Substitutions in a nanobody designed against 14-3-3-like protein GF14 iota

The target was 14-3-3-like protein GF14 iota isoform X1 from Camelina sativa.

Target sequence: MSSSGSDKERETFVYMTKLSEQAERYDEMVETMKKVARVNSELTVEERNRLSVGYKNVIRARRASWKIMSSIKQNEECKGNESNVKHIKGYRQKVEDELANICQDILKPH

Starting nanobody, numbered sequentially along the chain: QVQLVESGGGLVQSGDSLRLSCTASGRFKYIDSVGWYRQAPGKRRELVADIDDDGGTNYADSVKGRFTISRDNTKDTVYLQMNSLKPEDTAVYYCNAKYALGRLQYWGKGTQVTVSS

Backbone model:
């Protein structure tokens, strides 16, 4: 029954993942679940399902951000605001890069 | 790494129906955006239908009214219902999943559909 330092650490990470899910803080949820996986290489079925929920929400949020930036870009193009269009493209690229990194993280074997 | 598994192909007669399935296998089964493509011998691969994560669909003109793409979010599976099949529909059908706005794409191995007259 004894808990080692890593067992207690794992239990804390699992609990924090549940809290972050309830609080709808999905970026933190995903990062905390990754810590669980690092302590123990195998996740339970429930833990894998939570990780999936977390990633789905993180991806959805980035896609929503991308759609917003694209809508704003279109409006600024119609107004002829070339400087703002350039700024929006840069910011949208940042969101695109984040989304790509998140998807690569999901799809890599571990 | 994700693998896409197609199923449901086969040999059928003109006028028959088939349903193709595409399921992600591996650690993460989420399918973000899916397209069905087909390639007949000697022809280029062409889009048949696609569906995004919001349920928006698009179809090639040659299959409108006969084929239906759908997804079951509870099973993380995308289907292509093919009705009123014609010999011209004979091809290898491939599932294509897109992530990160198309920066990451995965292809299945394909499933053969053969429609005899």
């Amino acid at each position: 029954m004894s808990s080692s330092g890593s067992d207690k650490e794992r239990e804390t990470f699992v609990y924090m993942t549940k809290l972050s899910e309830q609080a709808e803080r999905y970026d933190e949820m995903v990062e905390t679940m990754k810590k669980v996986a690092r302590v123990n290489s195998e996740l339970t079925v429930e833990e894998r399902n939570r990780l999936s929920v977390g990633y789905k929400n993180v991806i959805r949020a980035r896609r929503a951000s991308w759609k917003i930036m694209s809508s704003i870009k279109q409006n600024e193009e119609c107004k002829g605001n070339e400087s703002n269009v350039k700024h929006i493209k840069g910011y949208r690229q940042k969101v695109e890069d984040e989304l790509a990194n998140i998807c690569q993280d999901i799809l890599k074997p571990h | 790494q994700v693998q896409l598994v197609e199923s449901g192909g086969g040999l059928v007669q003109s006028g028959d129906s088939l349903r193709l399935s595409c399921t992600a296998s591996g650690r993460f089964k989420y399918i973000d955006s899916v397209g069905w493509y087909r390639q007949a011998p000697g022809k280029r691969r062409e889009l048949v239908a696609d569906i995004d994560d919001d349920g928006g669909t698009n179809y090639a003109d040659s299959v409108k009214g006969r084929f239906t793409i759908s997804r079951d979010n509870t099973k993380d599976t995308v289907y292509l219902q093919m009705n009123s099949l014609k010999p011209e529909d004979t091809a290898v059908y491939y599932c294509n999943a897109k992530y990160a706005l198309g920066r990451l794409q995965y292809w299945g191995k394909g499933t053969q559909v053969t429609v005899s007259s």

All structures and binding outcomes described here were predicted by computation, and none came from an assay.

In trial 1, Leu104Pro was predicted to bind more weakly than the starting design, which remained the reference. Leu104, in the binder's CDR3, had rested against Cys103 and Gln104 on a target helix, and the variant could not be placed reliably. Proline is shorter and restricts the backbone, so it may have both removed that contact and distorted the loop.

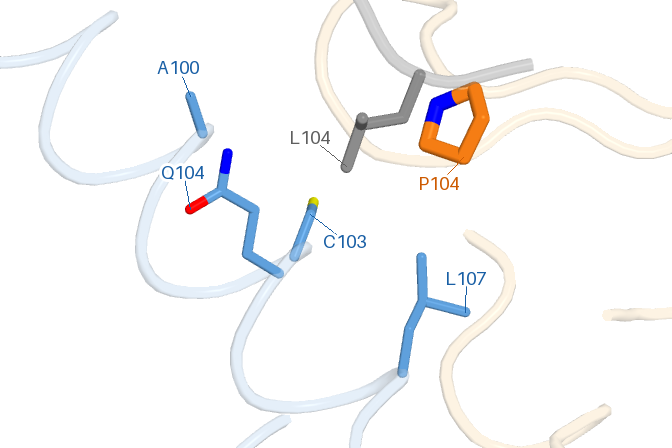
Leu104Pro, with the old side chain in gray, the new one in orange and target Ala100, Cys103, Gln104 and Leu107 in blue. Only one of the repeated predictions is pictured each time, with dashes for its possible hydrogen bonds; the discussion ignores those that don't recur across predictions.

Trial 2 tested Asp54Tyr + Leu104Met, and predicted binding was reduced. The binder's Asp54, in CDR2, had no consistent partner, whereas Leu104 had touched target Cys103 and Gln104. The variant's position on the target was uncertain, and the loss could not be assigned to either substitution. Neither was kept.

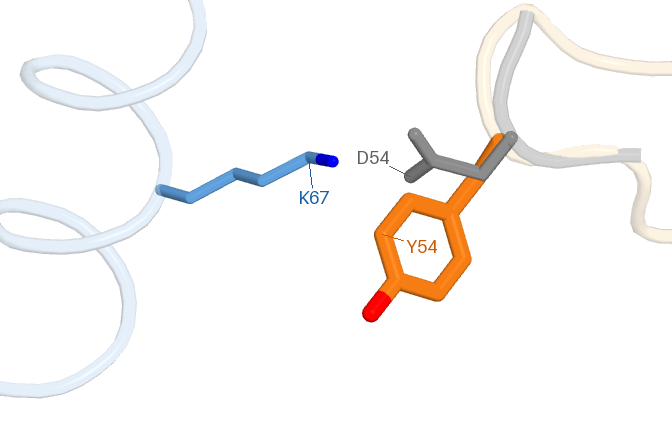
Asp54Tyr, overlaid on the earlier pose, with target Lys67.

Tyr30Phe, in trial 3, was predicted to bind more tightly and became the reference. In CDR1, tyrosine had contacted only target Lys56, while phenylalanine also reached Ser52, Tyr55 and Ile106. The ring appeared to settle more fully among these side chains, which presumably outweighed the loss of a salt bridge between binder Arg103 and target Glu96.

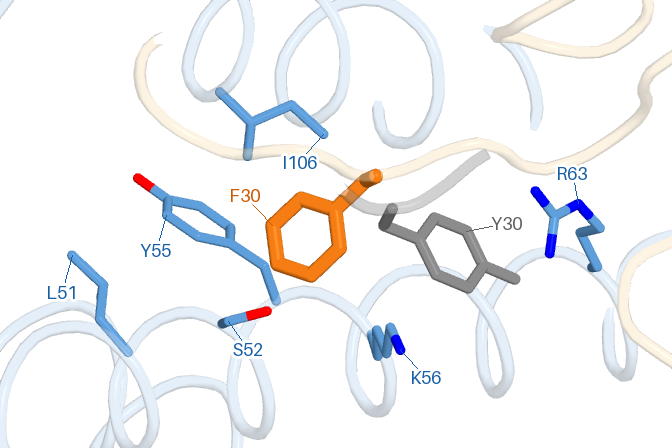
Tyr30Phe among target Ser52, Tyr55, Lys56 and Ile106.

In trial 4, Phe30Asn + Arg103Asn was predicted to be severely damaging and was discarded. The pair removed both the CDR1 ring and a CDR3 arginine that had formed a salt bridge with target Asp97 and a hydrogen bond to the backbone of Glu96. Asparagine offers neither a broad nonpolar face nor a charge, and no dependable complex emerged.

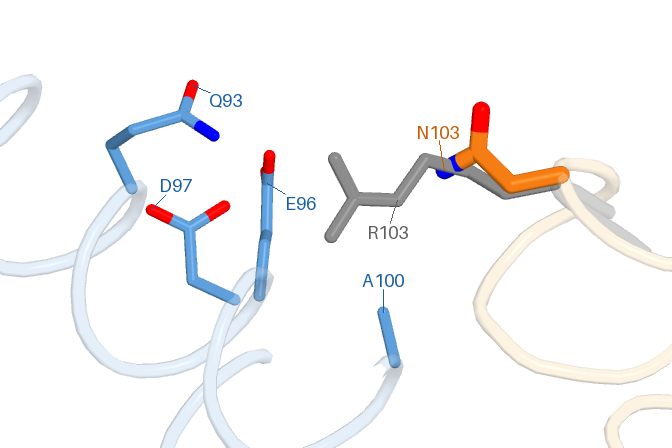
Arg103Asn, overlaid on the earlier pose, with target Glu96 and Asp97.

Trial 5 introduced Phe30Thr alone, and predicted binding was greatly reduced. The model no longer settled on a binding mode. Small, polar threonine probably could not fill the space among target Ser52, Tyr55, Lys56 and Ile106, which suggested that the interface depended heavily on the ring. Phe30 was retained.

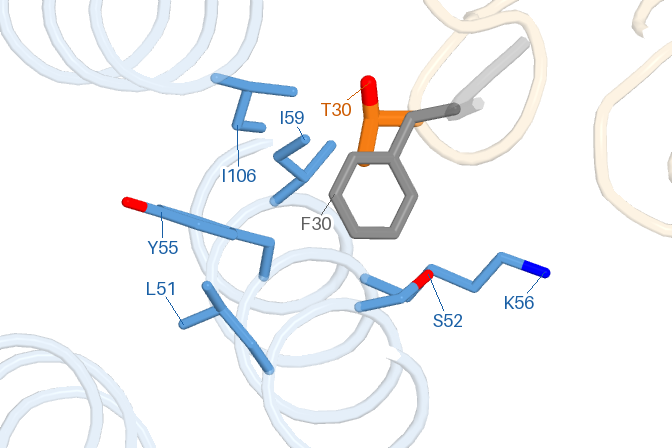
Phe30Thr with target Ser52, Tyr55, Lys56 and Ile106.

Trial 6 applied Leu104Pro to the Phe30 reference, and the variant was predicted to bind far more weakly. As before, replacing the leucine beside target Cys103 and Gln104 left the placement unresolved. The better fit in CDR1 evidently did not offset a proline at this point in CDR3.

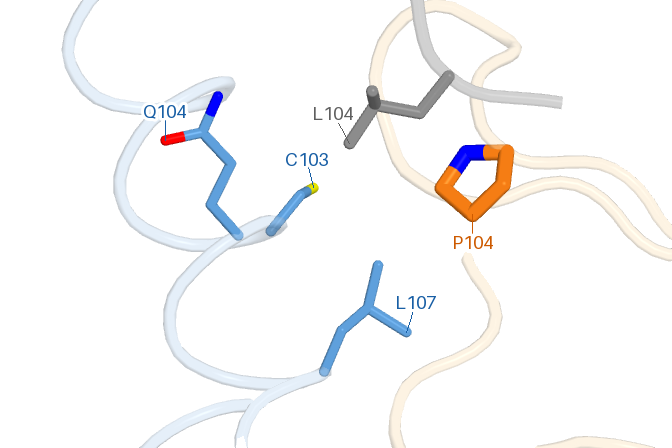
Leu104Pro beside target Cys103, Gln104 and Leu107.

With Phe30Asp + Ala100Met, in trial 7, predicted binding was sharply reduced, and the reference stood. Aspartate put a charge in place of the ring, while methionine enlarged a CDR3 alanine that had sat against the target's Leu99, Ala100 and Cys103. No credible arrangement was found. The ring's loss could have sufficed, so methionine's effect remained unknown.

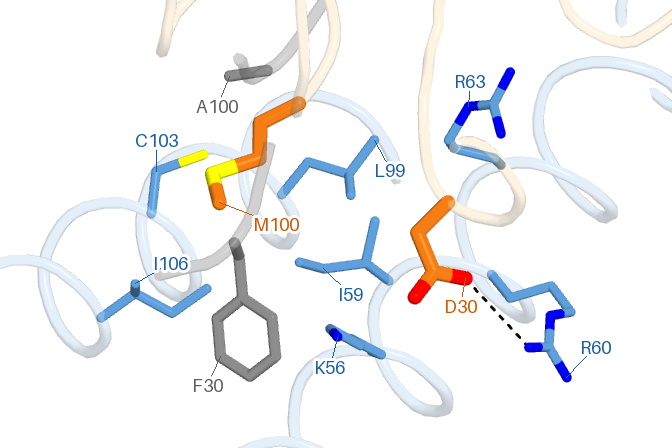
Ala100Met + Phe30Asp with target Lys56, Ile59, Leu99, Cys103 and Ile106.

In trial 8, Lys29Gln + Leu104Tyr was predicted to be advantageous, and both substitutions were carried forward. The binder's Lys29, in CDR1, had lacked a stable contact, whereas glutamine hydrogen-bonded to target Ser52. Tyr104 kept the leucine's contacts, extended them to target Ala100 and Leu107, and hydrogen-bonded to that alanine's backbone. A long aromatic side chain with a polar tip seemed suited to this helix face, although the gain belonged to the pair. Elsewhere, binder Asp53 gained packing against target Arg63, while binder Val2 and Tyr99 lost contact with target Leu107 and Cys103, respectively.

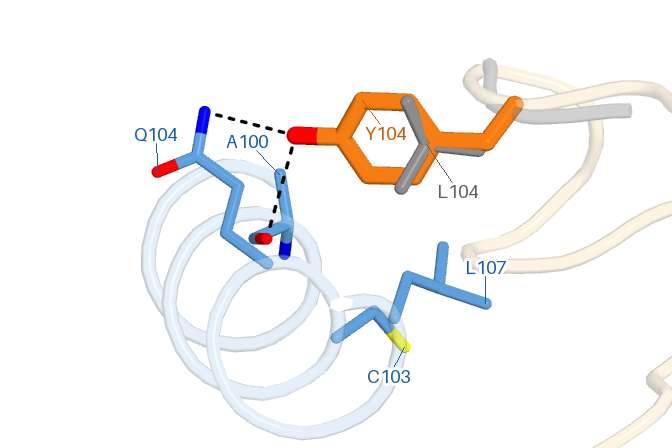
Leu104Tyr with target Ala100, Cys103, Gln104 and Leu107.

Phe30Arg + Asp32Ala, in trial 9, was predicted to bind much more weakly and was not kept. In the reference, Phe30 now also touched target Ile59, and its backbone hydrogen-bonded to target Arg63, with which binder Asp32 formed a salt bridge. The variant had no well-defined position. Adding a positive charge near target Lys56 while removing a negative one beside Arg63 probably compounded the loss of the ring.

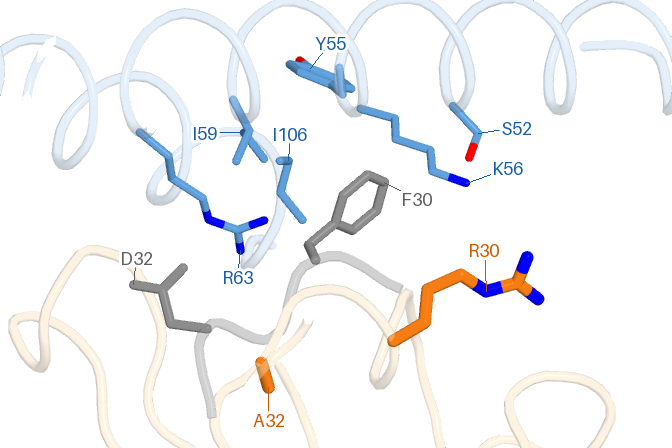
Phe30Arg + Asp32Ala, overlaid on the earlier pose, with target Tyr55, Lys56, Ile59 and Arg63.

Trial 10 combined Gln29Ala + Tyr104Pro, which was predicted to be highly damaging. Alanine could not reproduce the side-chain hydrogen bond to target Ser52, and proline could not span the helix from target Ala100 to Leu107. The complex was not modelled convincingly, in keeping with the earlier prolines at this position, and the reference was unchanged.

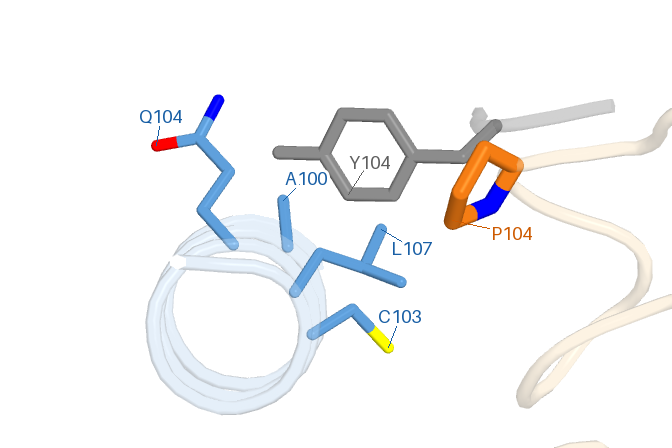
Tyr104Pro with target Ala100, Cys103, Gln104 and Leu107.

In trial 11, Asp32Gln + Ala100Tyr greatly reduced predicted binding and was set aside. Glutamine lacked the charge for a salt bridge with target Arg63, and tyrosine may have been too bulky for the alanine's place against target Leu99 and Cys103. With no reliable structure for the variant, either explanation remained possible.

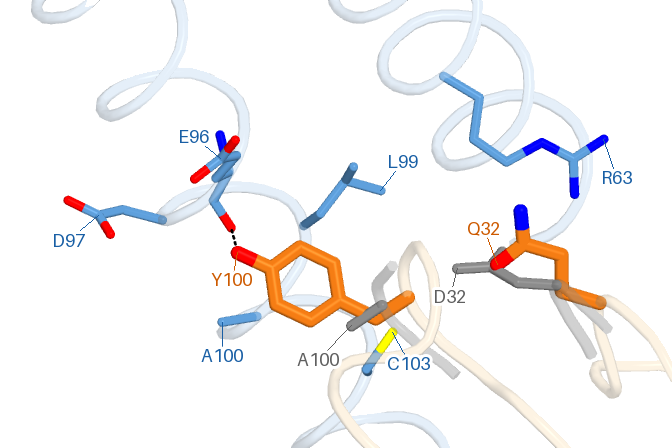
Ala100Tyr + Asp32Gln with target Arg63, Leu99, Ala100 and Cys103.

The variant in trial 12, Asp53Gln + Arg103Asn, was predicted to bind far more weakly. In the reference, the binder's Asp53 in CDR2 paired with target Arg63, and its Arg103 paired with target Asp97 while touching Ala100. Neutral amides removed both charges, and the placement became uncertain. Charge complementarity therefore seemed important at one site or both, and the original residues stayed.

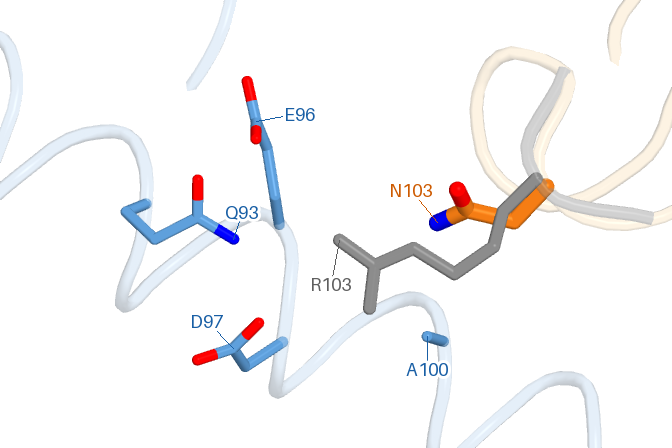
Arg103Asn with target Glu96, Asp97 and Ala100.

For Ile31Thr + Asp54Tyr, in trial 13, predicted binding was improved, and this variant became the reference. In CDR1, Thr31 preserved the isoleucine's main-chain hydrogen bond to target Arg63. Binder Asp54, which by then formed a salt bridge with target Lys67, gave way to a tyrosine lying against Arg60, as aromatic rings often do with arginine. Binder Asp53 gained salt bridges to target Lys56 and Arg60, although Gln29 lost its hydrogen bond to target Ser52. Fuller engagement of this basic patch may have explained the gain, but neither substitution was tested alone.

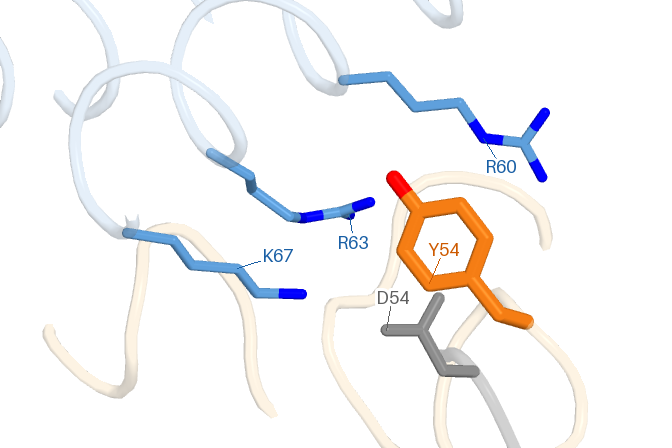
Asp54Tyr with target Arg60, Arg63 and Lys67.

In trial 14, Asp53Gly was predicted to bind more weakly and was not adopted. The aspartate had paired with target Lys56, Arg60 and Arg63, whereas glycine made no lasting contact. Binder Tyr54 also left target Arg60, and a restored hydrogen bond from Gln29 to target Ser52 did not compensate. This single substitution supported the value of an acidic side chain within the positive cluster.

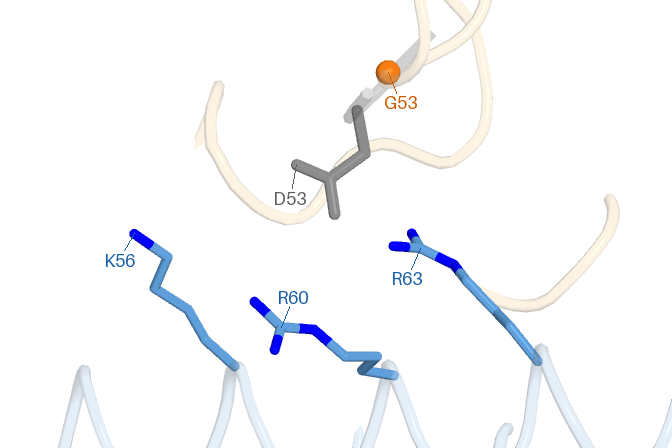
Asp53Gly with target Lys56, Arg60 and Arg63.

Trial 15 tested Gln29Lys + Tyr99Thr, and predicted binding was much reduced. The backbone of binder Gln29 had hydrogen-bonded to target Lys56, and Tyr99, in CDR3, had leaned on target Leu107. The variant could not be positioned with confidence and was dropped. Lysine had been present at position 29 in earlier references, which cast some suspicion on the lost ring at 99 without isolating it.

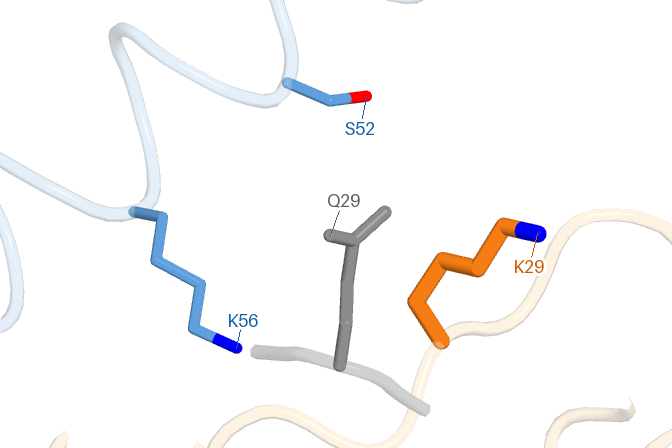
Gln29Lys, overlaid on the earlier pose, with target Ser52 and Lys56.

Tyr54Arg + Ala100Ser, in trial 16, was predicted to be strongly damaging and was not kept. Arg54 brought a positive charge close to target Arg60, where repulsion would be expected. The binder's Ser100 hydrogen-bonded to the backbone of target Ala100 and still touched Cys103, but lost Leu99. Binder Asp53 lost its salt bridge to target Lys56 while gaining a main-chain hydrogen bond to Arg60, and binder Tyr104 switched its hydrogen bond from target Ala100 to Gln104. The new hydrogen bonds apparently did not make up for the like charges, the reduced nonpolar contact or both.

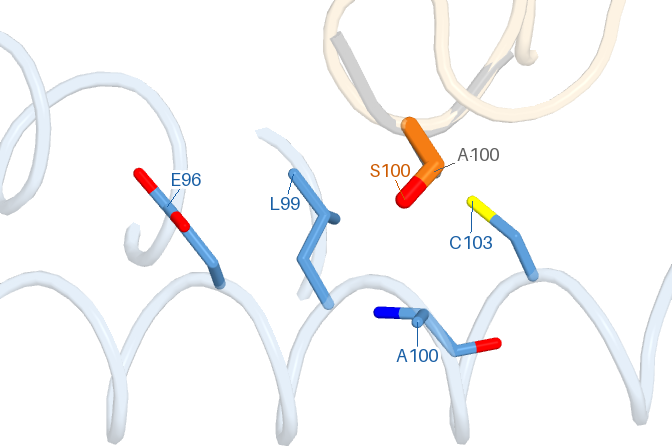
Ala100Ser with target Leu99, Ala100 and Cys103.

In trial 17, Arg27Pro was predicted to be tolerated, with essentially no change in binding, so the reference was retained. The CDR1 arginine had hydrogen-bonded to the backbone of target Ile106 and Lys108 and had touched Ile106 and Leu107. Proline kept only the contact with Ile106, and binder Tyr104 also lost target Leu107. The contacts did not explain why these losses cost so little.

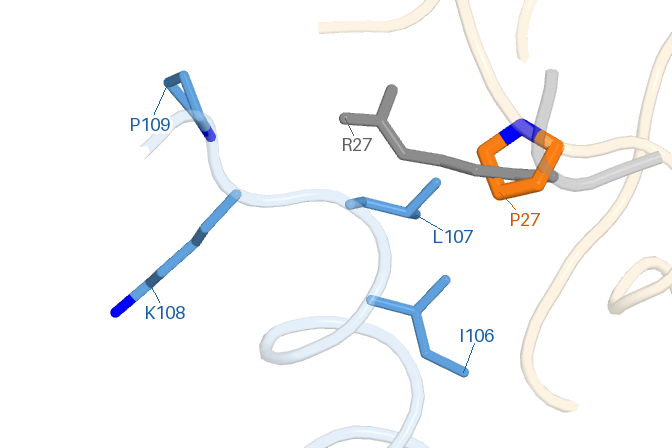
Arg27Pro with target Ile106, Leu107, Lys108 and Pro109.

With Phe30Val, in trial 18, predicted binding was greatly reduced. Valine still reached target Ile59 and Ile106, but Ser52, Tyr55, Lys56 and the main-chain hydrogen bond to Arg63 were lost, and binder Arg27 no longer lay against target Ile106. New hydrogen bonds from binder Gln29, Asp53 and Tyr104 did not rescue the variant. Nonpolar character alone thus seemed insufficient without the ring's size, and Phe30 stayed.

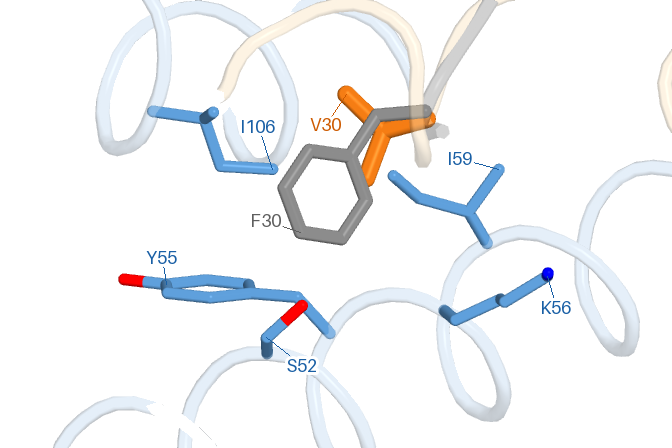
Phe30Val with target Ser52, Tyr55, Lys56, Ile59 and Ile106.

Trial 19 combined Phe30Tyr + Tyr99Phe, and predicted binding was about unchanged, leaving the reference in place. Tyr30 kept all the phenylalanine's contacts and added a hydrogen bond to target Ser52, while Phe99 still met target Leu107. Binder Asp53 lost its salt bridge with target Lys56 and its packing against Arg63. Either ring appeared acceptable at both positions, so the advantage of Phe30 in trial 3 may have depended on the surrounding sequence.

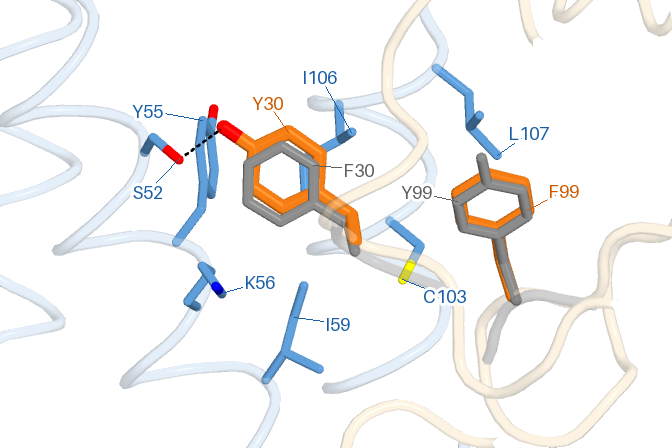
Phe30Tyr + Tyr99Phe with target Ser52, Tyr55, Lys56, Ile106 and Leu107.

The best design was the reference from trial 13, carrying Lys29Gln + Tyr30Phe + Ile31Thr + Asp54Tyr + Leu104Tyr. It was predicted to bind far more tightly than the starting design, although its modelled interface was only moderately certain.

Final nanobody: QVQLVESGGGLVQSGDSLRLSCTASGRFQFTDSVGWYRQAPGKRRELVADIDDYGGTNYADSVKGRFTISRDNTKDTVYLQMNSLKPEDTAVYYCNAKYALGRYQYWGKGTQVTVSS

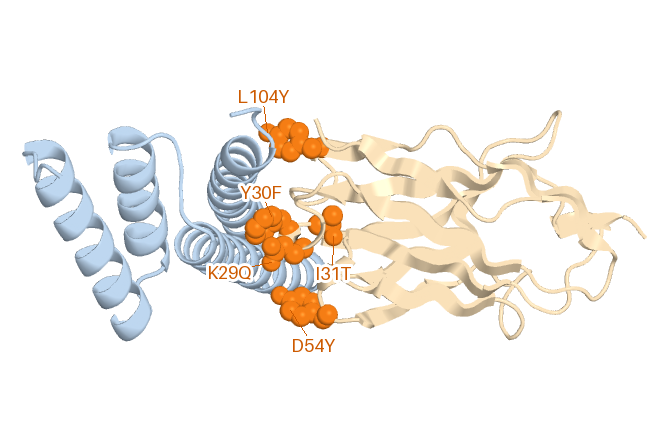
The whole final complex, with the target in pale blue, the binder in pale orange and side chains that differ from the start as orange spheres.

Overall, the predictions favored an aromatic ring at binder position 30, set among target Ser52, Tyr55, Lys56, Ile59 and Ile106. They also favored acidic residues facing the target's Lys56, Arg60 and Arg63, most clearly binder Asp53, with less direct support for Asp32 and for Tyr54 against target Arg60. In CDR3, the favored design covered the target's Leu99-to-Leu107 helix face with a small Ala100 and aromatic residues at 99 and 104, and paired its Arg103 with target Asp97. Support for these CDR3 choices came mostly from paired substitutions. Binder Leu101, against target Trp66 and Leu99, and Tyr106, against target Leu107, were never varied. The predictions most clearly disfavored small residues at binder position 30, proline at 104 and removal of the Asp53 side chain. More tentatively, they argued against added positive charge near the target's basic patch and against enlarging binder Ala100.